# Side-chain edits in a minibinder against the RecR Toprim domain

The target was the Toprim domain of recombination protein RecR from *Treponema pallidum*.

Target sequence: GIICVVERAQDVEMMAGVGEYRGLFHVLGGVIAPLEGVGPDQLRIAALLKRLQESSVREVILALNPTVEGDTTALYVQKILANFPVIVTRLASGIP

Starting binder sequence: SPELERKIFLKTNYLEILGMILDKLMRLIKEGKDRGKYIRYYKRVLEIYQENAKELEELIEELEAE

This is the structural model for those sequences.
Amino acid sequence: GIICVVERAQDVEMMAGVGEYRGLFHVLGGVIAPLEGVGPDQLRIAALLKRLQESSVREVILALNPTVEGDTTALYVQKILANFPVIVTRLASGIP
Amino acid sequence: SPELERKIFLKTNYLEILGMILDKLMRLIKEGKDRGKYIRYYKRVLEIYQENAKELEELIEELEAE
Repeated sequence: GIICVVERAQDVEMMAGVGEYRGLFHVLGGVIAPLEGVGPDQLRIAALLKRLQESSVREVILALNPTVEGDTTALYVQKILANFPVIVTRLASGIP
Repeated sequence: SPELERKIFLKTNYLEILGMILDKLMRLIKEGKDRGKYIRYYKRVLEIYQENAKELEELIEELEAE
């Protein structure tokens, strides 16, 4: 199975509409944003880990916006998932 | 206490994340585009790092006092 991690609920509609993605989604609820007081404990990262432990998901797709905050959040999630038996792929790589 | 140890762990983890942001910003500064914007952002994140490092020190002092 595959789970697609997005920043906000409206990103789900973009992924489902454009690519006809039919897998699971996980909405983080934001990105790590120090200037706005948003740390990793305020995102649904723990919930993501619980879902991976309770499912047969083998691939996690990170569909986070290519900002400093989005890139950092993607790197952090990749680091956390390094010990899980899943393949982690990032979409929207690079800074526009 | 386990609660205090957890707080220390979470704070240490956040300091690592702040370091990752500083590293990314330095790479953007070196690329040259929007250099002034990224230097200002770097300075703000550095201040937040320093605040969190001081908070970690206070948590360690609490642990020592247990």

All structures and effects on binding were computed with a model, and none was measured.

## N13Y+I48M

Combining N13Y in the binder's first helix with I48M in its second gave a large predicted loss against the starting design, the initial reference. Asn13 had rested against target Tyr76, and Ile48 against the target's loop residues Pro34 and Leu35. The mutant could not be placed reliably on the target, so neither edit could be singled out, and both were dropped.

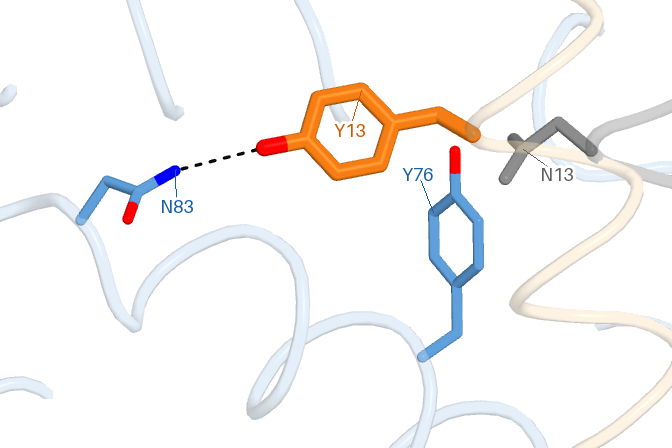
N13Y is shown near target Tyr76 and Asn83, with the old side chain in gray, the new in orange and target residues in blue. In every panel, a dashed line is a polar contact in that particular model; the text goes by what most predictions agree on, which may be fewer bonds.

## I17W+R44L

Predicted affinity was essentially unchanged by I17W in helix 1 together with R44L in helix 2. Trp17 kept the isoleucine's contact with target Tyr76, reached Ile32, Pro34 and Thr72, and hydrogen-bonded to the Thr72 backbone. Leu44 met target Leu35 as the arginine had, although binder Tyr41 lost its own contact there. The added contacts brought no net benefit, and the reference stood.

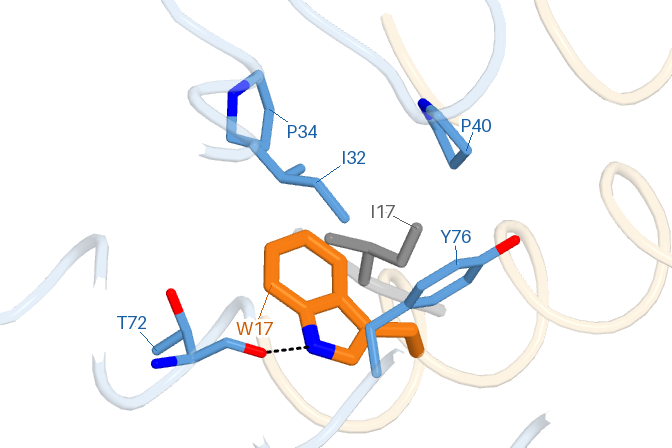
I17W is shown among target Ile32, Pro34, Pro40, Thr72 and Tyr76.

## L25Y

L25Y, in helix 1, was predicted to boost binding greatly. Leu25 had made no persistent target contact, and the tyrosine only grazed target Leu35, while binder Ile17 gained a contact with target Lys79. The larger ring may have adjusted how the helix was seated, but these modest changes did not explain the size of the gain. The mutant became the reference.

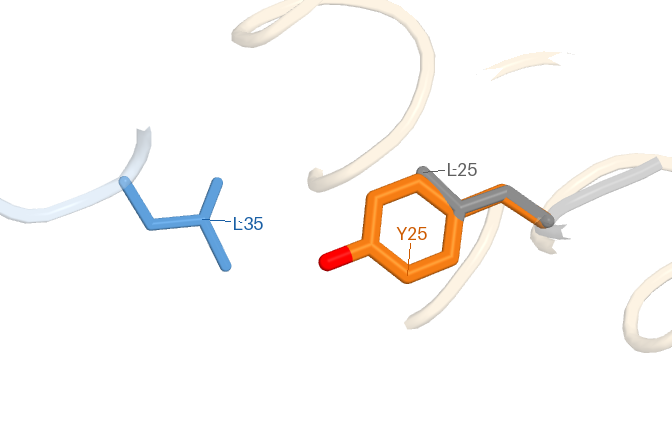
L25Y is shown beside target Leu35, with the old binder superimposed on the new pose.

## L18Y

With L18Y in helix 1, predicted affinity fell sharply. Both side chains lay against target Pro34, but the binder shifted. Its Tyr14 gained packing and a hydrogen bond with target Asp41, and its Ile17 reached target Ile32. In exchange, binder Arg6 lost a hydrogen bond to target Gln53, and binder Phe9 left target Leu49 and Ile80. The ring probably could not fit beside the loop without displacing the helix, and Leu18 was retained.

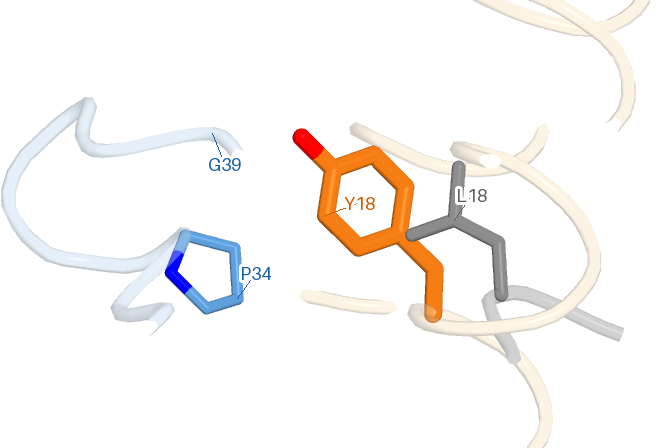
L18Y is shown with target Pro34 and Gly39.

## E16T+I17V

The helix 1 mutant E16T+I17V was inferior to the reference by the score. Thr16 still touched target Lys79 but, being uncharged, could not keep the glutamate's salt bridge. Ile17 had spanned target Leu75, Tyr76 and Lys79, whereas the shorter valine reached only Tyr76. The hydrogen bond from binder Arg6 to target Gln53 also disappeared. This mutant alone could not separate lost charge pairing from lost packing, and it was set aside.

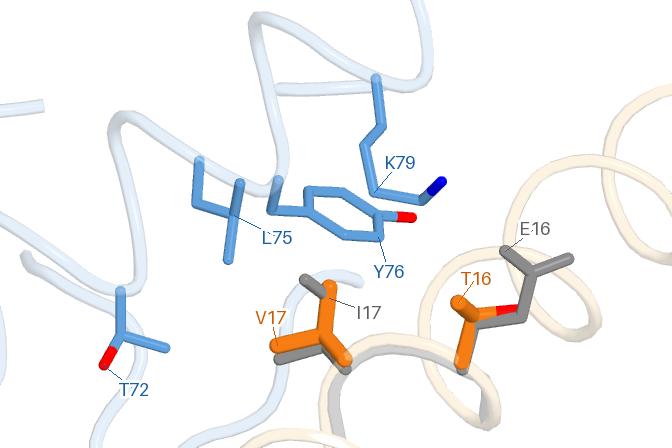
E16T+I17V is shown with target Thr72, Leu75, Tyr76 and Lys79.

## L4I

The predicted effect of L4I, near the start of helix 1, was neutral. Neither side chain engaged the target consistently, so this exchange of isomers had little means of altering the interface. It was not carried forward.

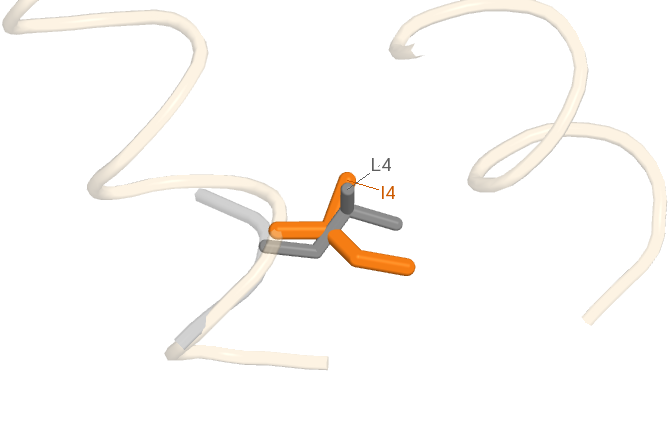
L4I is shown with no target residue close enough to be drawn.

## I17V

On its own, I17V left predicted affinity about level. Valine gave up target Leu75 but held Tyr76 and Lys79, and the reference was kept. Because the shorter side chain was tolerated here, the loss with E16T+I17V probably arose from removing the salt bridge, although the two edits may have compounded each other.

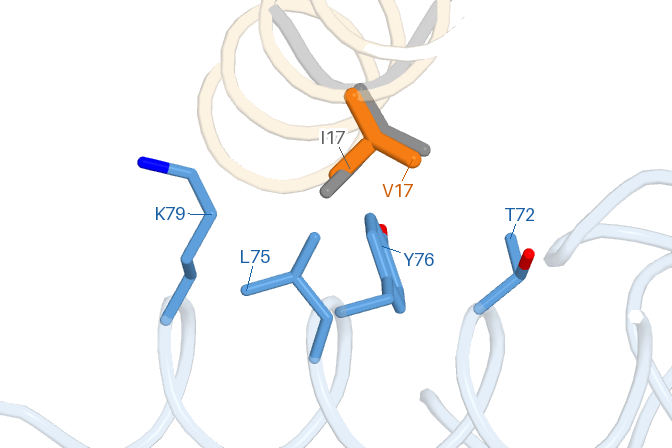
I17V is shown facing target Thr72, Leu75, Tyr76 and Lys79.

## L10Y

L10Y, in helix 1, was predicted to diminish binding. Leu10 had nestled among target Ala46, Leu49 and Ile80, with its backbone hydrogen-bonded to target Tyr76. Tyrosine lost both that bond and Ala46. Binder Phe9 and Tyr14 also parted from target Leu49 and Gly39, respectively, and contacts gained by binder Asn13 and Tyr25 did not compensate. This aliphatic patch seemed to suit leucine better than a longer, polar-tipped ring, and the edit was discarded.

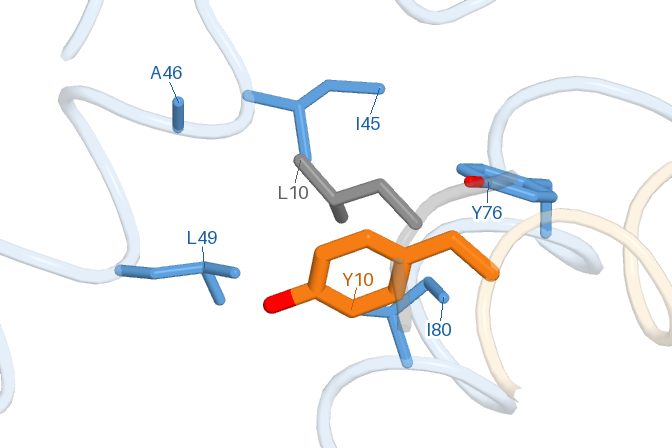
L10Y is shown among target Ile45, Ala46, Leu49, Tyr76 and Ile80.

## L28K+I48V

Pairing L28K in helix 1 with I48V in helix 2 produced a predicted gain. Position 28 had no lasting target contact with either side chain, and Val48 merely brushed target Pro34, against which the isoleucine had packed. Lysine may have suited a solvent-facing site, or valine may have left the loop more room, but the contacts did not account for the result and neither edit was isolated. Both entered the reference.

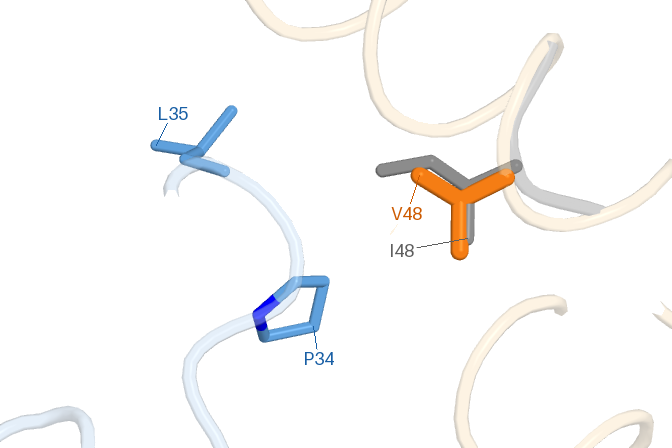
I48V is shown beside target Pro34 and Leu35.

## Y14L

A large predicted loss followed from Y14L in helix 1. Tyr14 had bridged target Ile32, Gly39, Pro40 and Tyr76, linking the loop region to a neighbouring helix. With leucine, no dependable binding arrangement emerged, suggesting that a smaller hydrophobic group could not replace the broad phenol ring. Tyr14 stayed.

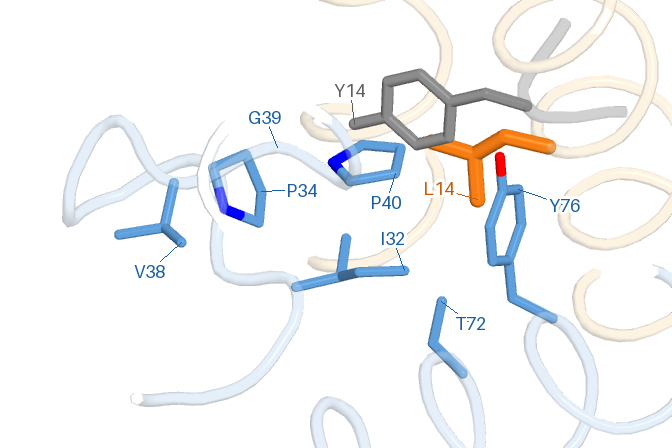
Y14L is shown with target Ile32, Pro34, Val38, Gly39, Pro40, Thr72 and Tyr76.

## N13L

N13L, in helix 1, had a negative predicted effect. Asn13 had touched target Lys79 and Ile80, whereas leucine lay against Tyr76 and Lys79. Binder Ile21, Val45 and Val48 closed on target Pro34, but binder Phe9 lost target Leu49 and Ile80, and binder Leu10 lost target Ala46. Extra packing at the loop appeared to be a poor trade for packing on the target's helices, and the edit was not kept.

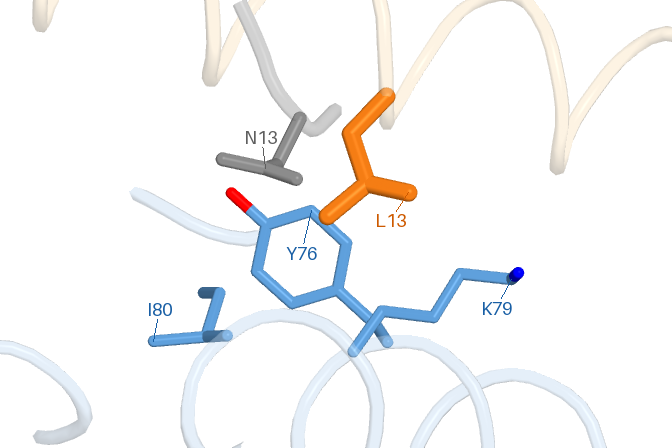
N13L is shown with target Tyr76, Lys79 and Ile80.

## R44K

The helix 2 mutant R44K was comparable to the reference by the score. Lysine preserved both the positive charge and the contact with target Leu35. Since leucine had also made this contact, a stretch of aliphatic carbon seemed sufficient there. The reference kept Arg44.

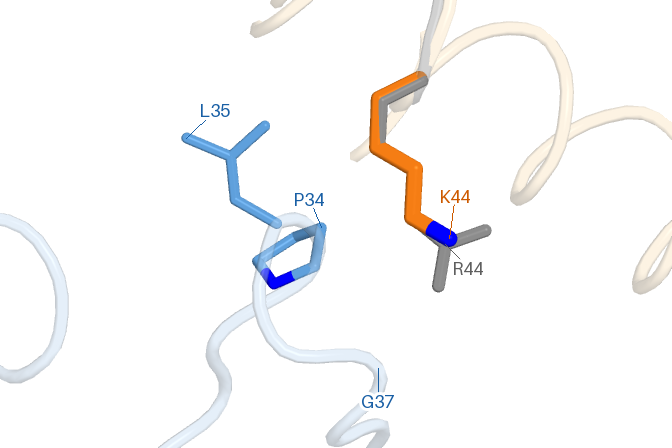
R44K is shown near target Pro34, Leu35 and Gly37.

## R6Q+L18V

R6Q+L18V, both in helix 1, made no appreciable difference to predicted binding. Arg6 had only skimmed target Ala46, Leu49, Lys50 and Gln53, while glutamine settled against Leu49, which binder Phe9 released. Val18 no longer reached target Pro34, but binder Ile21 took up that contact. These exchanges may have cancelled out, and neither edit was adopted.

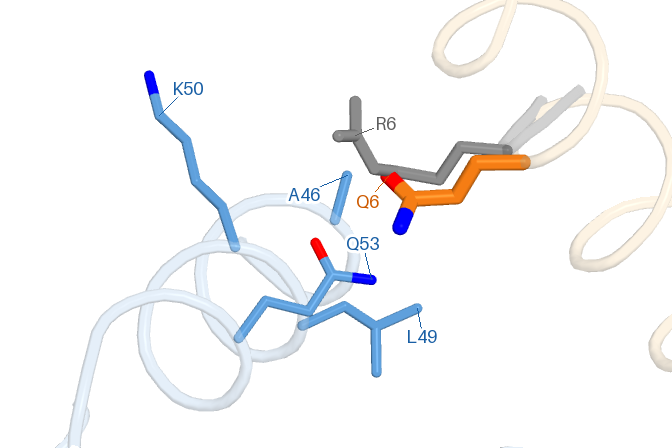
R6Q is shown with target Ala46, Leu49, Lys50 and Gln53.

## N13W

Predicted affinity fell steeply with N13W. Unlike asparagine, tryptophan lay across target Leu75 and Tyr76 and hydrogen-bonded to the Leu75 backbone, keeping Lys79 but leaving Ile80. As with N13L, binder Phe9 lost target Leu49 and Ile80, and binder Leu10 lost target Ala46. The repeated pattern suggested that bulk at position 13 levered the preceding helical turn off the target. Asn13 was retained.

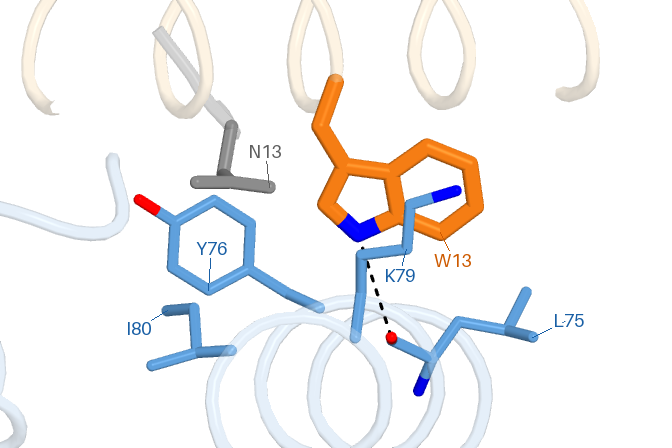
N13W is shown with target Leu75, Tyr76, Lys79 and Ile80.

## Y14V

Y14V was far inferior to the reference by the score and was rejected. Where tyrosine had covered target Ile32, Gly39, Pro40 and Tyr76, valine left the binder's placement uncertain. Valine is less favorable in helices, but the similar result with leucine pointed to loss of the phenol ring as the shared cause.

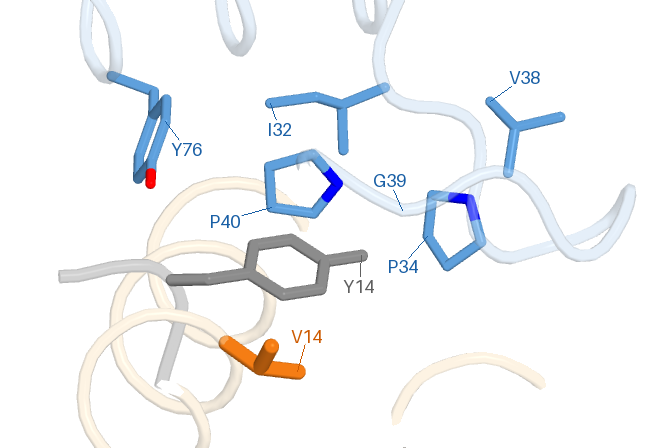
Y14V is shown among target Ile32, Pro34, Val38, Gly39, Pro40 and Tyr76.

## R6M

Predicted affinity rose with R6M in helix 1. The arginine's glancing contacts gave way to steady packing against target Ala46, Leu49 and Lys50. Flexible, nonpolar methionine plausibly matched this surface better than arginine or glutamine, while also avoiding a positive charge near target Lys50. The mutant became the reference.

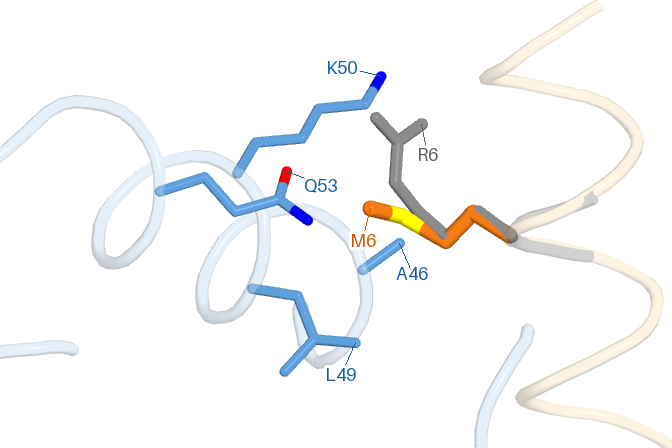
R6M is shown beside target Ala46, Leu49, Lys50 and Gln53.

## R6M+L25Y+L28K+I48V

The best design overall carried R6M+L25Y+L28K+I48V. It showed a large predicted gain over the start, and its interface was modelled with confidence.

Final binder sequence: SPELEMKIFLKTNYLEILGMILDKYMRKIKEGKDRGKYIRYYKRVLEVYQENAKELEELIEELEAE

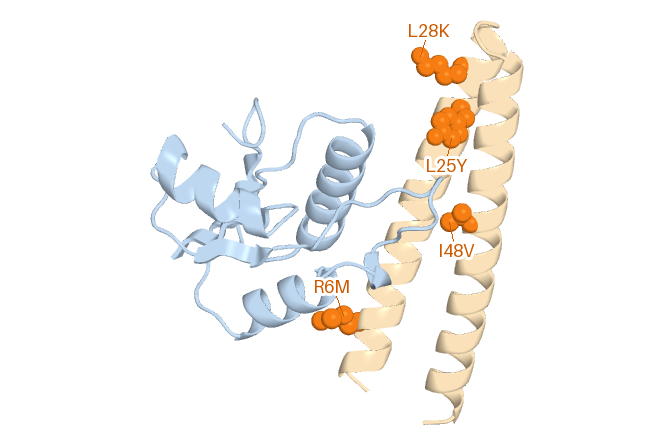
The final complex is shown with the target in pale blue, the binder in pale orange and side chains that differ from the start as orange spheres.

The predictions favored an interface carried mainly by binder helix 1. Its nonpolar Met6, Phe9 and Leu10 covered the target patch around Ala46, Leu49 and Ile80, and its aromatic Tyr14 lay against target Ile32, Gly39 and Pro40. A compact asparagine was preferred at position 13, and probably an acidic residue at 16 to pair with target Lys79. Binder position 17 tolerated hydrophobic side chains of varied size. In helix 2, Tyr41, Arg44 and Val45 met target Leu35, with some latitude at position 44. Binder Tyr25 and the Lys28 and Val48 pair were also favored, for reasons the contacts left unclear.

The predictions argued against smaller aliphatic residues at binder position 14 and against added bulk at 10, 13 or 18, where new contacts came at the expense of packing on the target's hydrophobic helical patch.